Interviewer: The target is a nuclear transport factor 2 family protein from Alphaproteobacteria: MPSPSVLAAFVDLVHAGQFVEAYECFYAPSATVRENLEPPRVGLETLIAHERGVLARFKAVRGRAEAVLAAHDQVAINWVFEFDMGAGIVMTLEEMALQTWSGEKIVAERFYYDPAQMRPRGLEA

The starting nanobody, numbered sequentially, is: QVQLVESGGGLVRPGGSLRLSCAASGSTFSIYSMGWYRQAPGKQRELVARIFRDGSTNYADSVKGRFTISRDNAKNAVYLQMNSLKPEDTAVYYCNALVIGDGARFYWGQGTQVTVSS

Predicted complex (target, then binder):
Amino acid sequence: MPSPSVLAAFVDLVHAGQFVEAYECFYAPSATVRENLEPPRVGLETLIAHERGVLARFKAVRGRAEAVLAAHDQVAINWVFEFDMGAGIVMTLEEMALQTWSGEKIVAERFYYDPAQMRPRGLEA
Amino acid sequence: QVQLVESGGGLVRPGGSLRLSCAASGSTFSIYSMGWYRQAPGKQRELVARIFRDGSTNYADSVKGRFTISRDNAKNAVYLQMNSLKPEDTAVYYCNALVIGDGARFYWGQGTQVTVSS
């Protein structure tokens, strides 16, 4: 189970937009990440490569934790991410992450979200 | 706050060895992990190796088996032993510390040049 300070530090890196650093500092080398029912991505270098690809597609990415729940070796986080596409268009993704920790490292993570959220919202204004 | 000073860089022939040192000073008891990153011209800075306060380590695949990160807690220092050096290891190497306290914060050294060339 991660200590409260380790968990807070992980969340702080995400709030600061330091997503690659969060992988480097808090994920085990063999960690897996799964989205909904898709096959998992496996291994830290694969996870980082995928994250760099996401970051390269957008003008900016911001994340905020709206809730963080921890019990035993599991952490659940309600994330809100904003993906700035430029030209005043922002995609918002609200999702739940369920993480399994081994000591102070994440070994598995699964994201749950409604894919319908992937429609841009900036044109509504 | 933490200050990091690297040393041990230089010019070496392929197949040679170097040992980098990083001395940490300031509020060092809050350091959660320390590591080495490198940046070659025109490339993004990349993780080389990181050592955590529980003694566990992470290495980039490109250096596994050739590089070893180690720590001396009494001296607040971290080391990178680099063996079997290749031209593609040429880069500026930066020491890095993650400090956990009232929030998370990274500290960086100024960098030390490593050049692997005939």
């Amino acid at each position: 189970m991660p200590s409260p300070s380790v968990l807070a530090a992980f969340v702080d890196l995400v709030h600061a937009g330091q997503f690659v650093e969060a992988y480097e500092c808090f994920y085990a080398p063999s960690a897996t990440v799964r989205e909904n029912l898709e096959p998992p991505r496996v291994g830290l270098e694969t996870l980082i490569a995928h994250e760099r690809g996401v970051l390269a597609r957008f003008k900016a990415v911001r994340g905020r934790a709206e809730a963080v729940l921890a019990a035993h070796d599991q952490v659940a986080i309600n994330w809100v991410f904003e993906f700035d596409m430029g030209a005043g268009i922002v995609m918002t993704l609200e999702e739940m992450a369920l993480q399994t920790w081994s000591g102070e490292k994440i070994v598995a993570e699964r994201f749950y979200y409604d894919p319908a959220q992937m429609r841009p919202r900036g044109l509504e204004a | 706050q933490v200050q990091l000073v690297e040393s041990g860089g230089g010019l070496v022939r392929p197949g040679g060895s170097l040992r980098l040192s990083c001395a940490a000073s300031g509020s060092t008891f809050s350091i959660y992990s320390m590591g080495w990153y490198r940046q070659a011209p025109g490339k993004q800075r990349e993780l080389v190796a990181r050592i955590f306060r529980d003694g566990s380590t992470n290495y980039a695949d490109s250096v596994k088996g050739r590089f070893t990160i180690s720590r001396d807690n009494a001296k607040n220092a971290v080391y990178l032993q680099m063996n079997s050096l290749k031209p593609e290891d040429t880069a500026v190497y930066y020491c890095n510390a993650l400090v956990i306290g009232d929030g998370a914060r990274f500290y960086w050294g100024q960098g030390t040049q490593v050049t692997v060339s005939s």

Designer: Every structure and binding outcome here is a prediction from modelling, not a measurement.

Interviewer: The first trial is F52Y in CDR2, where the binder's Phe52 rests against target Cys25 and Lys105. Is it likely to strengthen binding?

Designer: No, it probably weakens it greatly, and no reliable binding arrangement emerges. The added hydroxyl may be hard to accommodate there. Phe52 stays.

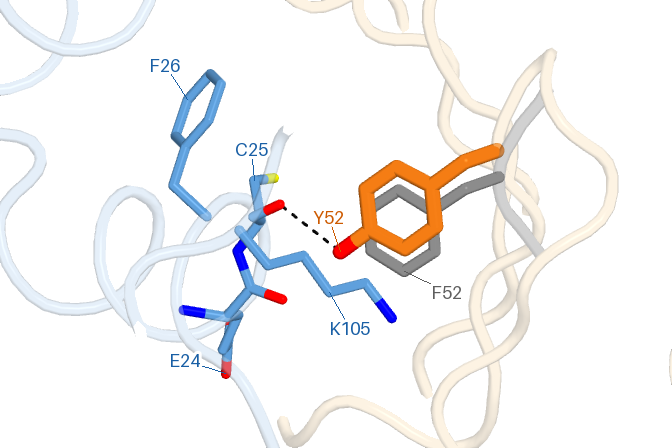
F52Y near target Cys25 and Lys105, with the old side chain gray, the new one orange and target residues blue. Throughout, dashed lines are the polar contacts of just the one model drawn; the discussion ignores those that don't recur across predictions.

Interviewer: G101D changes a CDR3 glycine with no lasting target contact. Is this variant expected to bind worse?

Designer: No, better, so it becomes the working design. Asp101 makes no steady contact either, leaving the gain unexplained by the interface.

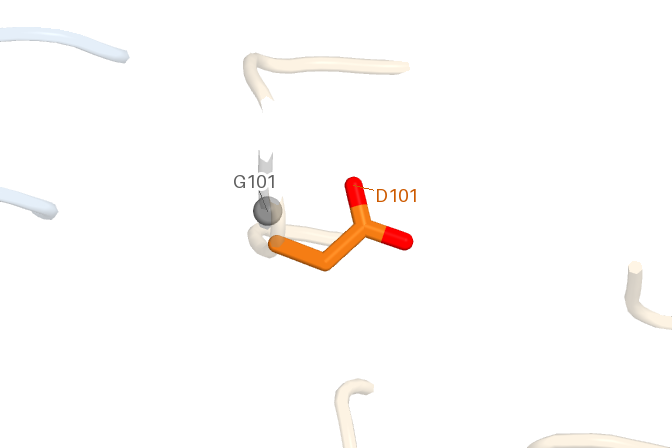
G101D, with no target residue close enough to draw.

Interviewer: Next come Y32I and T57E. In CDR1, Tyr32 lies against target Phe26 and Glu104, hydrogen-bonding to the latter's backbone. In CDR2, Thr57 grazes target Pro29. They would impair recognition: true?

Designer: True, severely, by prediction, and both are dropped. The placement becomes uncertain. Losing the aromatic ring could be responsible, but so could the new charge.

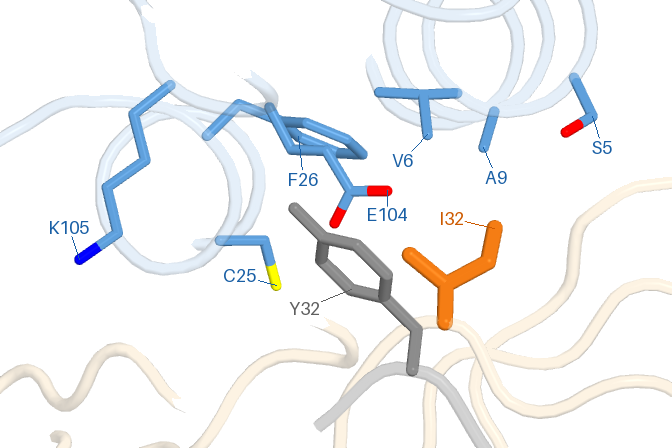
Y32I near target Val6, Phe26 and Glu104.

Interviewer: Should I prioritize Y32G with R50N? They replace that same tyrosine and CDR2's Arg50, which leans on target Cys25.

Designer: No, predicted binding falls sharply, with no dependable model of the complex. Both mutations shorten contacting side chains and probably leave gaps, though their effects can't be separated.

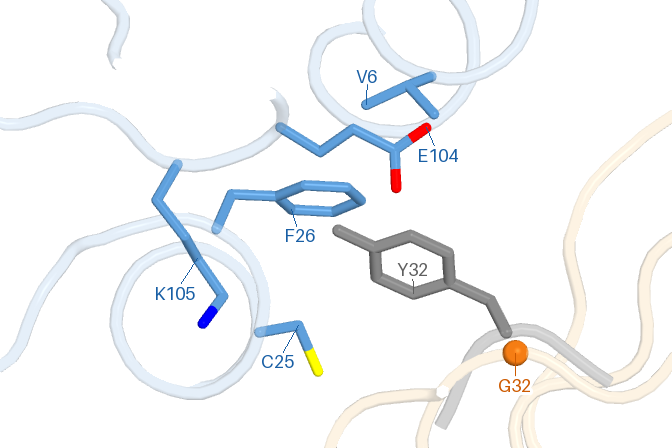
Y32G laid onto the earlier design's pose, near target Phe26 and Glu104.

Interviewer: M34T alters a CDR1 methionine that makes no steady target contact. Does it retain less predicted affinity than the working design?

Designer: No, it holds more, and is kept. Thr34 also stays off the target, while binder Asp54 now approaches the like-charged target Glu104, which hardly explains a gain. Position 34 usually faces a nanobody's core, so the effect may be indirect.

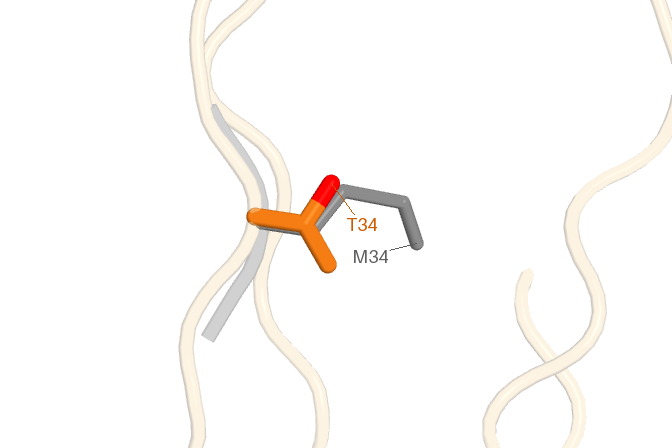
M34T, with no target residue within drawing range.

Interviewer: Now Y32F with F52W. Tyr32 currently touches target Val6, Phe26 and Glu104, and Phe52 touches target Cys25 and Lys105. Is the pair likely to strengthen binding?

Designer: Yes, likely, and both join the working design. Phe32 keeps that packing without a hydroxyl. Trp52 keeps its neighbors and adds a hydrogen bond to the backbone of target Cys25. Binder Ile100 reaches target Phe26, and the Asp54 charge conflict disappears. Tryptophan's ring NH may be better placed than tyrosine's hydroxyl was, but neither mutation can take sole credit.

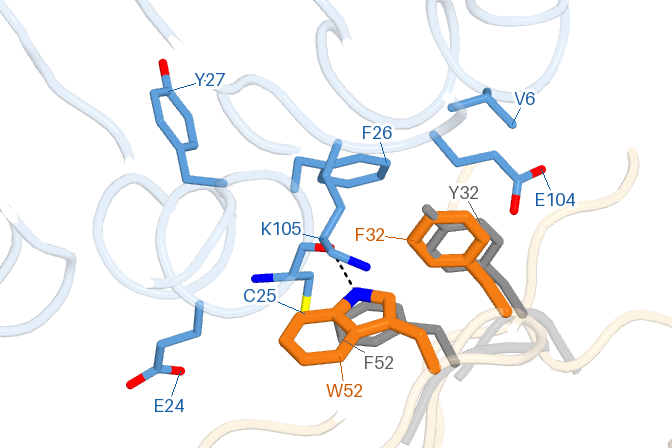
Y32F and F52W near target Val6, Cys25, Phe26, Glu104 and Lys105.

Interviewer: Consider R53N with D102N. CDR2's Arg53 forms a salt bridge with target Glu104, while CDR3's Asp102 has no stable partner on the target. Is this variant expected to bind worse?

Designer: Yes, worse, so neither is kept. Neither asparagine holds a target contact, although binder Ile100 picks up target Val6. The lost salt bridge is the likeliest cause.

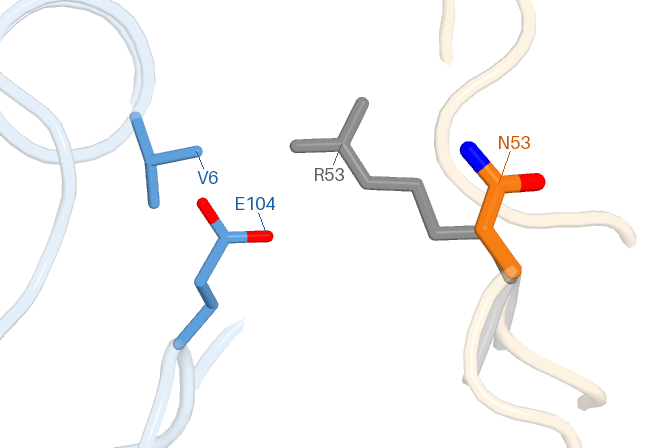
R53N near target Val6 and Glu104.

Interviewer: D101M and F106P are both in CDR3. Asp101 stays clear of the target, while Phe106 nestles against target Leu13, Gln18, Glu21 and Cys25. Is it true that they would impair recognition?

Designer: True, the prediction is worse, and they are set aside. Neither new residue engages the target. Proline probably cannot cover the surface the phenyl ring did, though losing Asp101 may also matter.

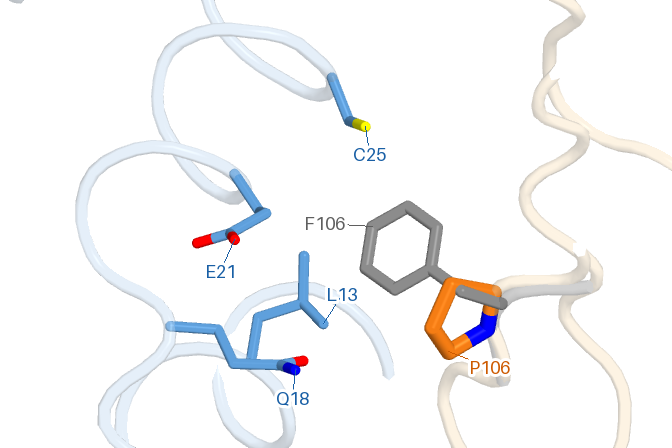
F106P near target Leu13, Gln18, Glu21 and Cys25.

Interviewer: Should I prioritize F32M with R53Y? Phe32 sits against target Val6, Phe26 and Glu104, and Arg53 pairs with that glutamate.

Designer: No, predicted binding drops steeply, and the binder finds no convincing placement. Flexible methionine may substitute poorly for a flat ring, and tyrosine cannot supply arginine's charge.

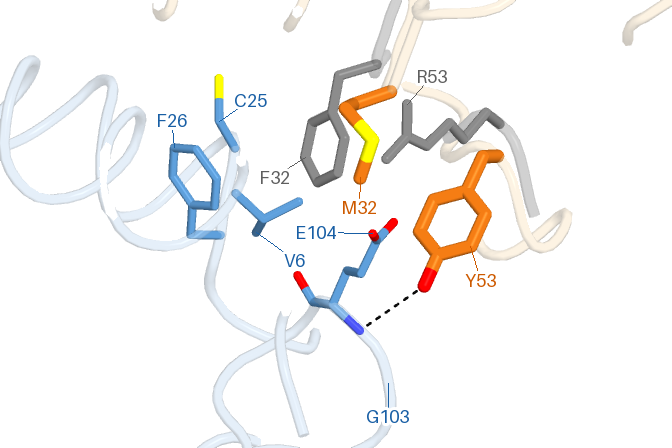
F32M and R53Y near target Val6, Phe26 and Glu104.

Interviewer: G103S changes a CDR3 glycine that brushes target Ala9 and Asp12. Does it retain less computed affinity?

Designer: No, about the same, so the working design is unchanged. Ser103 just skims target Asp12, and binder Ala104 loses contact with target Leu13. This peripheral position seems to tolerate a small side chain.

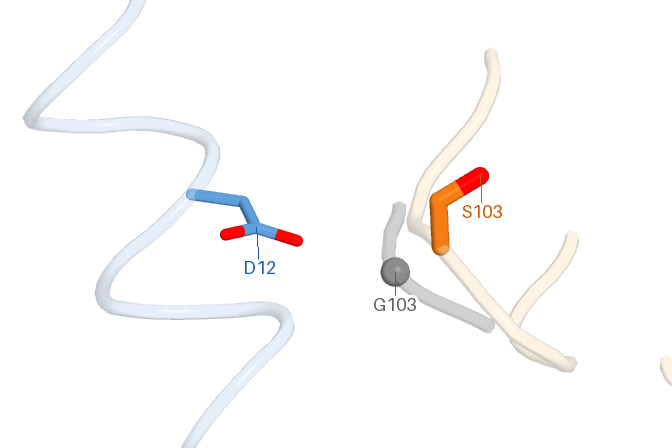
G103S beside target Asp12.

Interviewer: F32I with S56G replaces the ring against target Val6, Phe26 and Glu104, plus a CDR2 serine hydrogen-bonded to target Lys105. Is that likely to strengthen binding?

Designer: No, it probably weakens it greatly, and the pose is uncertain. Every variant without an aromatic residue at 32 has fared badly, suggesting shape matters beyond hydrophobicity. Each carried a second mutation, however, and this one also removes a hydrogen-bonding hydroxyl.

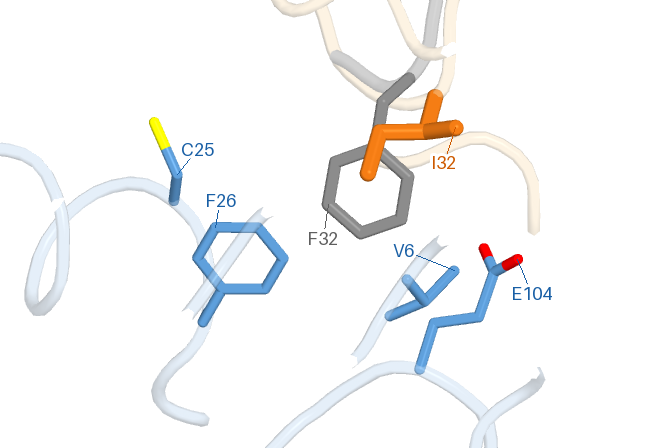
F32I near target Val6, Phe26 and Glu104.

Interviewer: In CDR1, Ser33 lightly touches target Cys25. Is the S33D variant expected to bind worse?

Designer: Yes, far worse, so serine stays. Asp33 still only grazes that cysteine, but binder Arg50 no longer packs against it. The carboxylate may draw the arginine away, or be unwelcome near this acidic target helix.

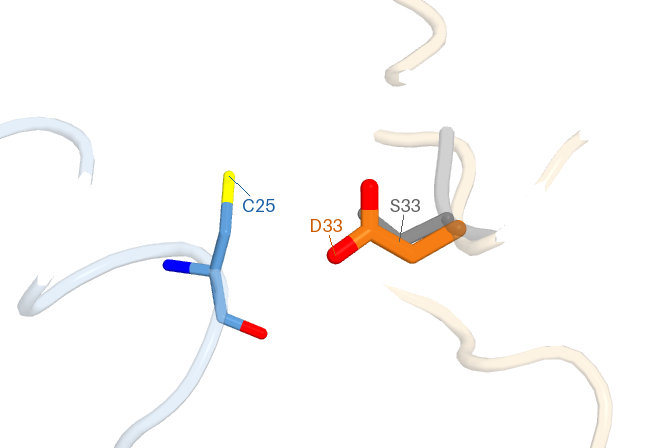
S33D beside target Cys25.

Interviewer: R50Y on its own replaces the arginine resting on target Cys25. It would impair recognition: true?

Designer: True, and the predicted loss is large, so it is dropped. Tyr50 still meets target Cys25, but binder Ile100 loses target Phe26. Touching the cysteine seems insufficient. Arginine's flexibility, or its charge near target Glu24, may matter, although no salt bridge is seen.

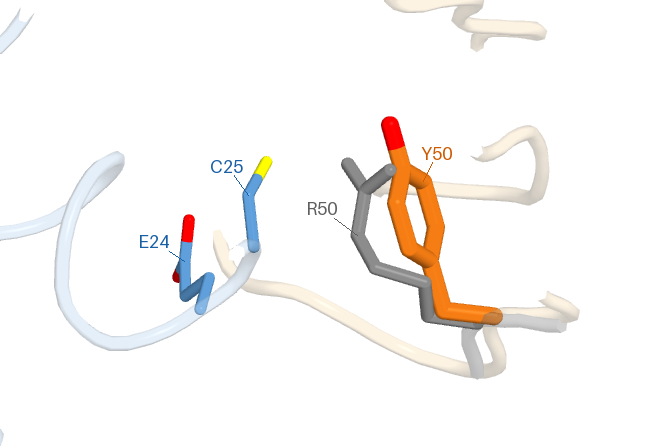
R50Y near target Glu24 and Cys25.

Interviewer: Should I prioritize R50Q with I100A? Arg50 contacts target Cys25, and CDR3's Ile100 fits against target Ser5, Ala9 and Phe26.

Designer: No, predicted binding falls heavily, with no trustworthy pose. Glutamine lacks the charge and alanine offers much less hydrophobic surface, so either could be responsible.

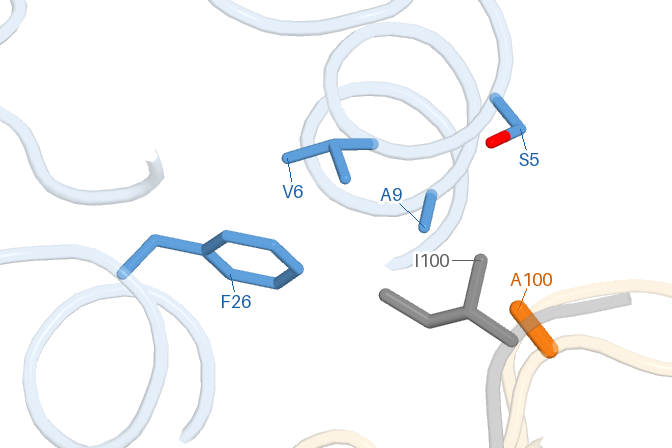
I100A laid onto the earlier design's pose, near target Ser5, Ala9 and Phe26.

Interviewer: I100P with G103E replaces that isoleucine and the glycine skimming target Ala9 and Asp12. Does the variant retain less predicted affinity?

Designer: Yes, much less, and it is discarded. Pro100 touches target Val6 in place of isoleucine's partners, Glu103 makes no lasting contact, and binder Ala104 loses target Leu13. Proline may reshape the loop, while target Asp12 may repel the glutamate.

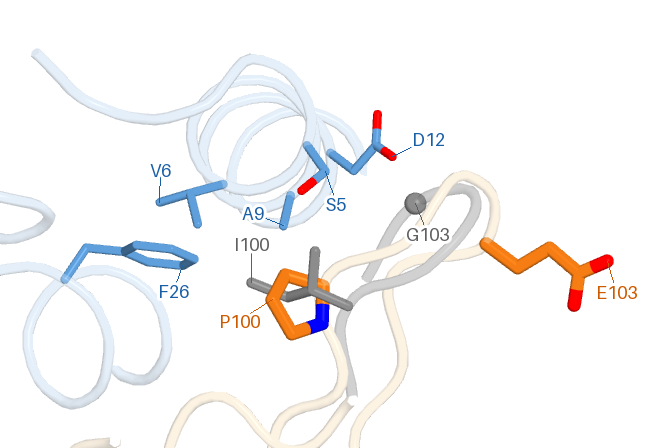
I100P and G103E near target Val6, Ala9, Asp12 and Phe26.

Interviewer: R50T puts threonine where arginine lies against target Cys25. Is it likely to strengthen binding?

Designer: No, it probably weakens it greatly, leaving no credible pose. Both tyrosine and threonine do poorly here as single mutations, which suggests a need for arginine's combination of reach and charge.

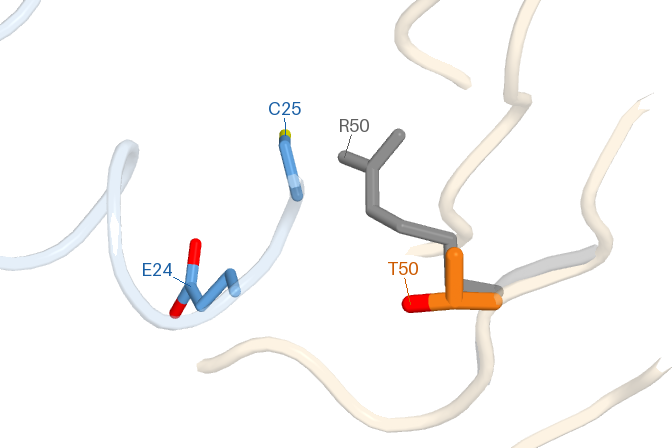
R50T laid onto the earlier design's pose, near target Glu24 and Cys25.

Interviewer: Which design is best overall?

Designer: The one carrying Y32F, M34T, F52W and G101D, with a confidently modelled interface and far better predicted binding than the start: QVQLVESGGGLVRPGGSLRLSCAASGSTFSIFSTGWYRQAPGKQRELVARIWRDGSTNYADSVKGRFTISRDNAKNAVYLQMNSLKPEDTAVYYCNALVIDDGARFYWGQGTQVTVSS

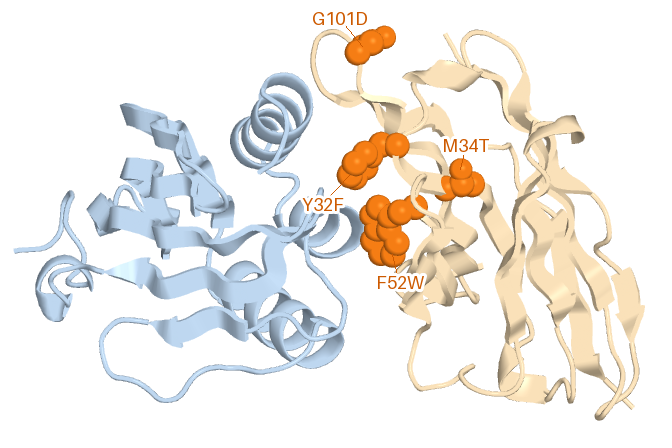
The final complex, with the target pale blue, the binder pale orange and changed side chains as orange spheres.

Interviewer: What does this target want from a binder?

Designer: The predictions favor close packing around target Cys25 and Phe26, using an aromatic at binder position 32, Arg50, Trp52, and hydrophobic Leu98, Ile100 and Phe106. Beside that patch, binder Arg53 pairs with target Glu104, while binder Asp54 and Ser56 engage target Lys105. Framework Tyr37 and Leu47 meet target Glu24, though neither was varied. Binder Thr34 and Asp101 are favored without steady target contact.

The predictions argue against replacing Arg50, or placing tyrosine at 52 or aspartate at 33. With less certainty, since the mutations came in pairs, they also discourage losing the ring at 32 or the charge at 53, shrinking Ile100, and putting proline at 100 or 106.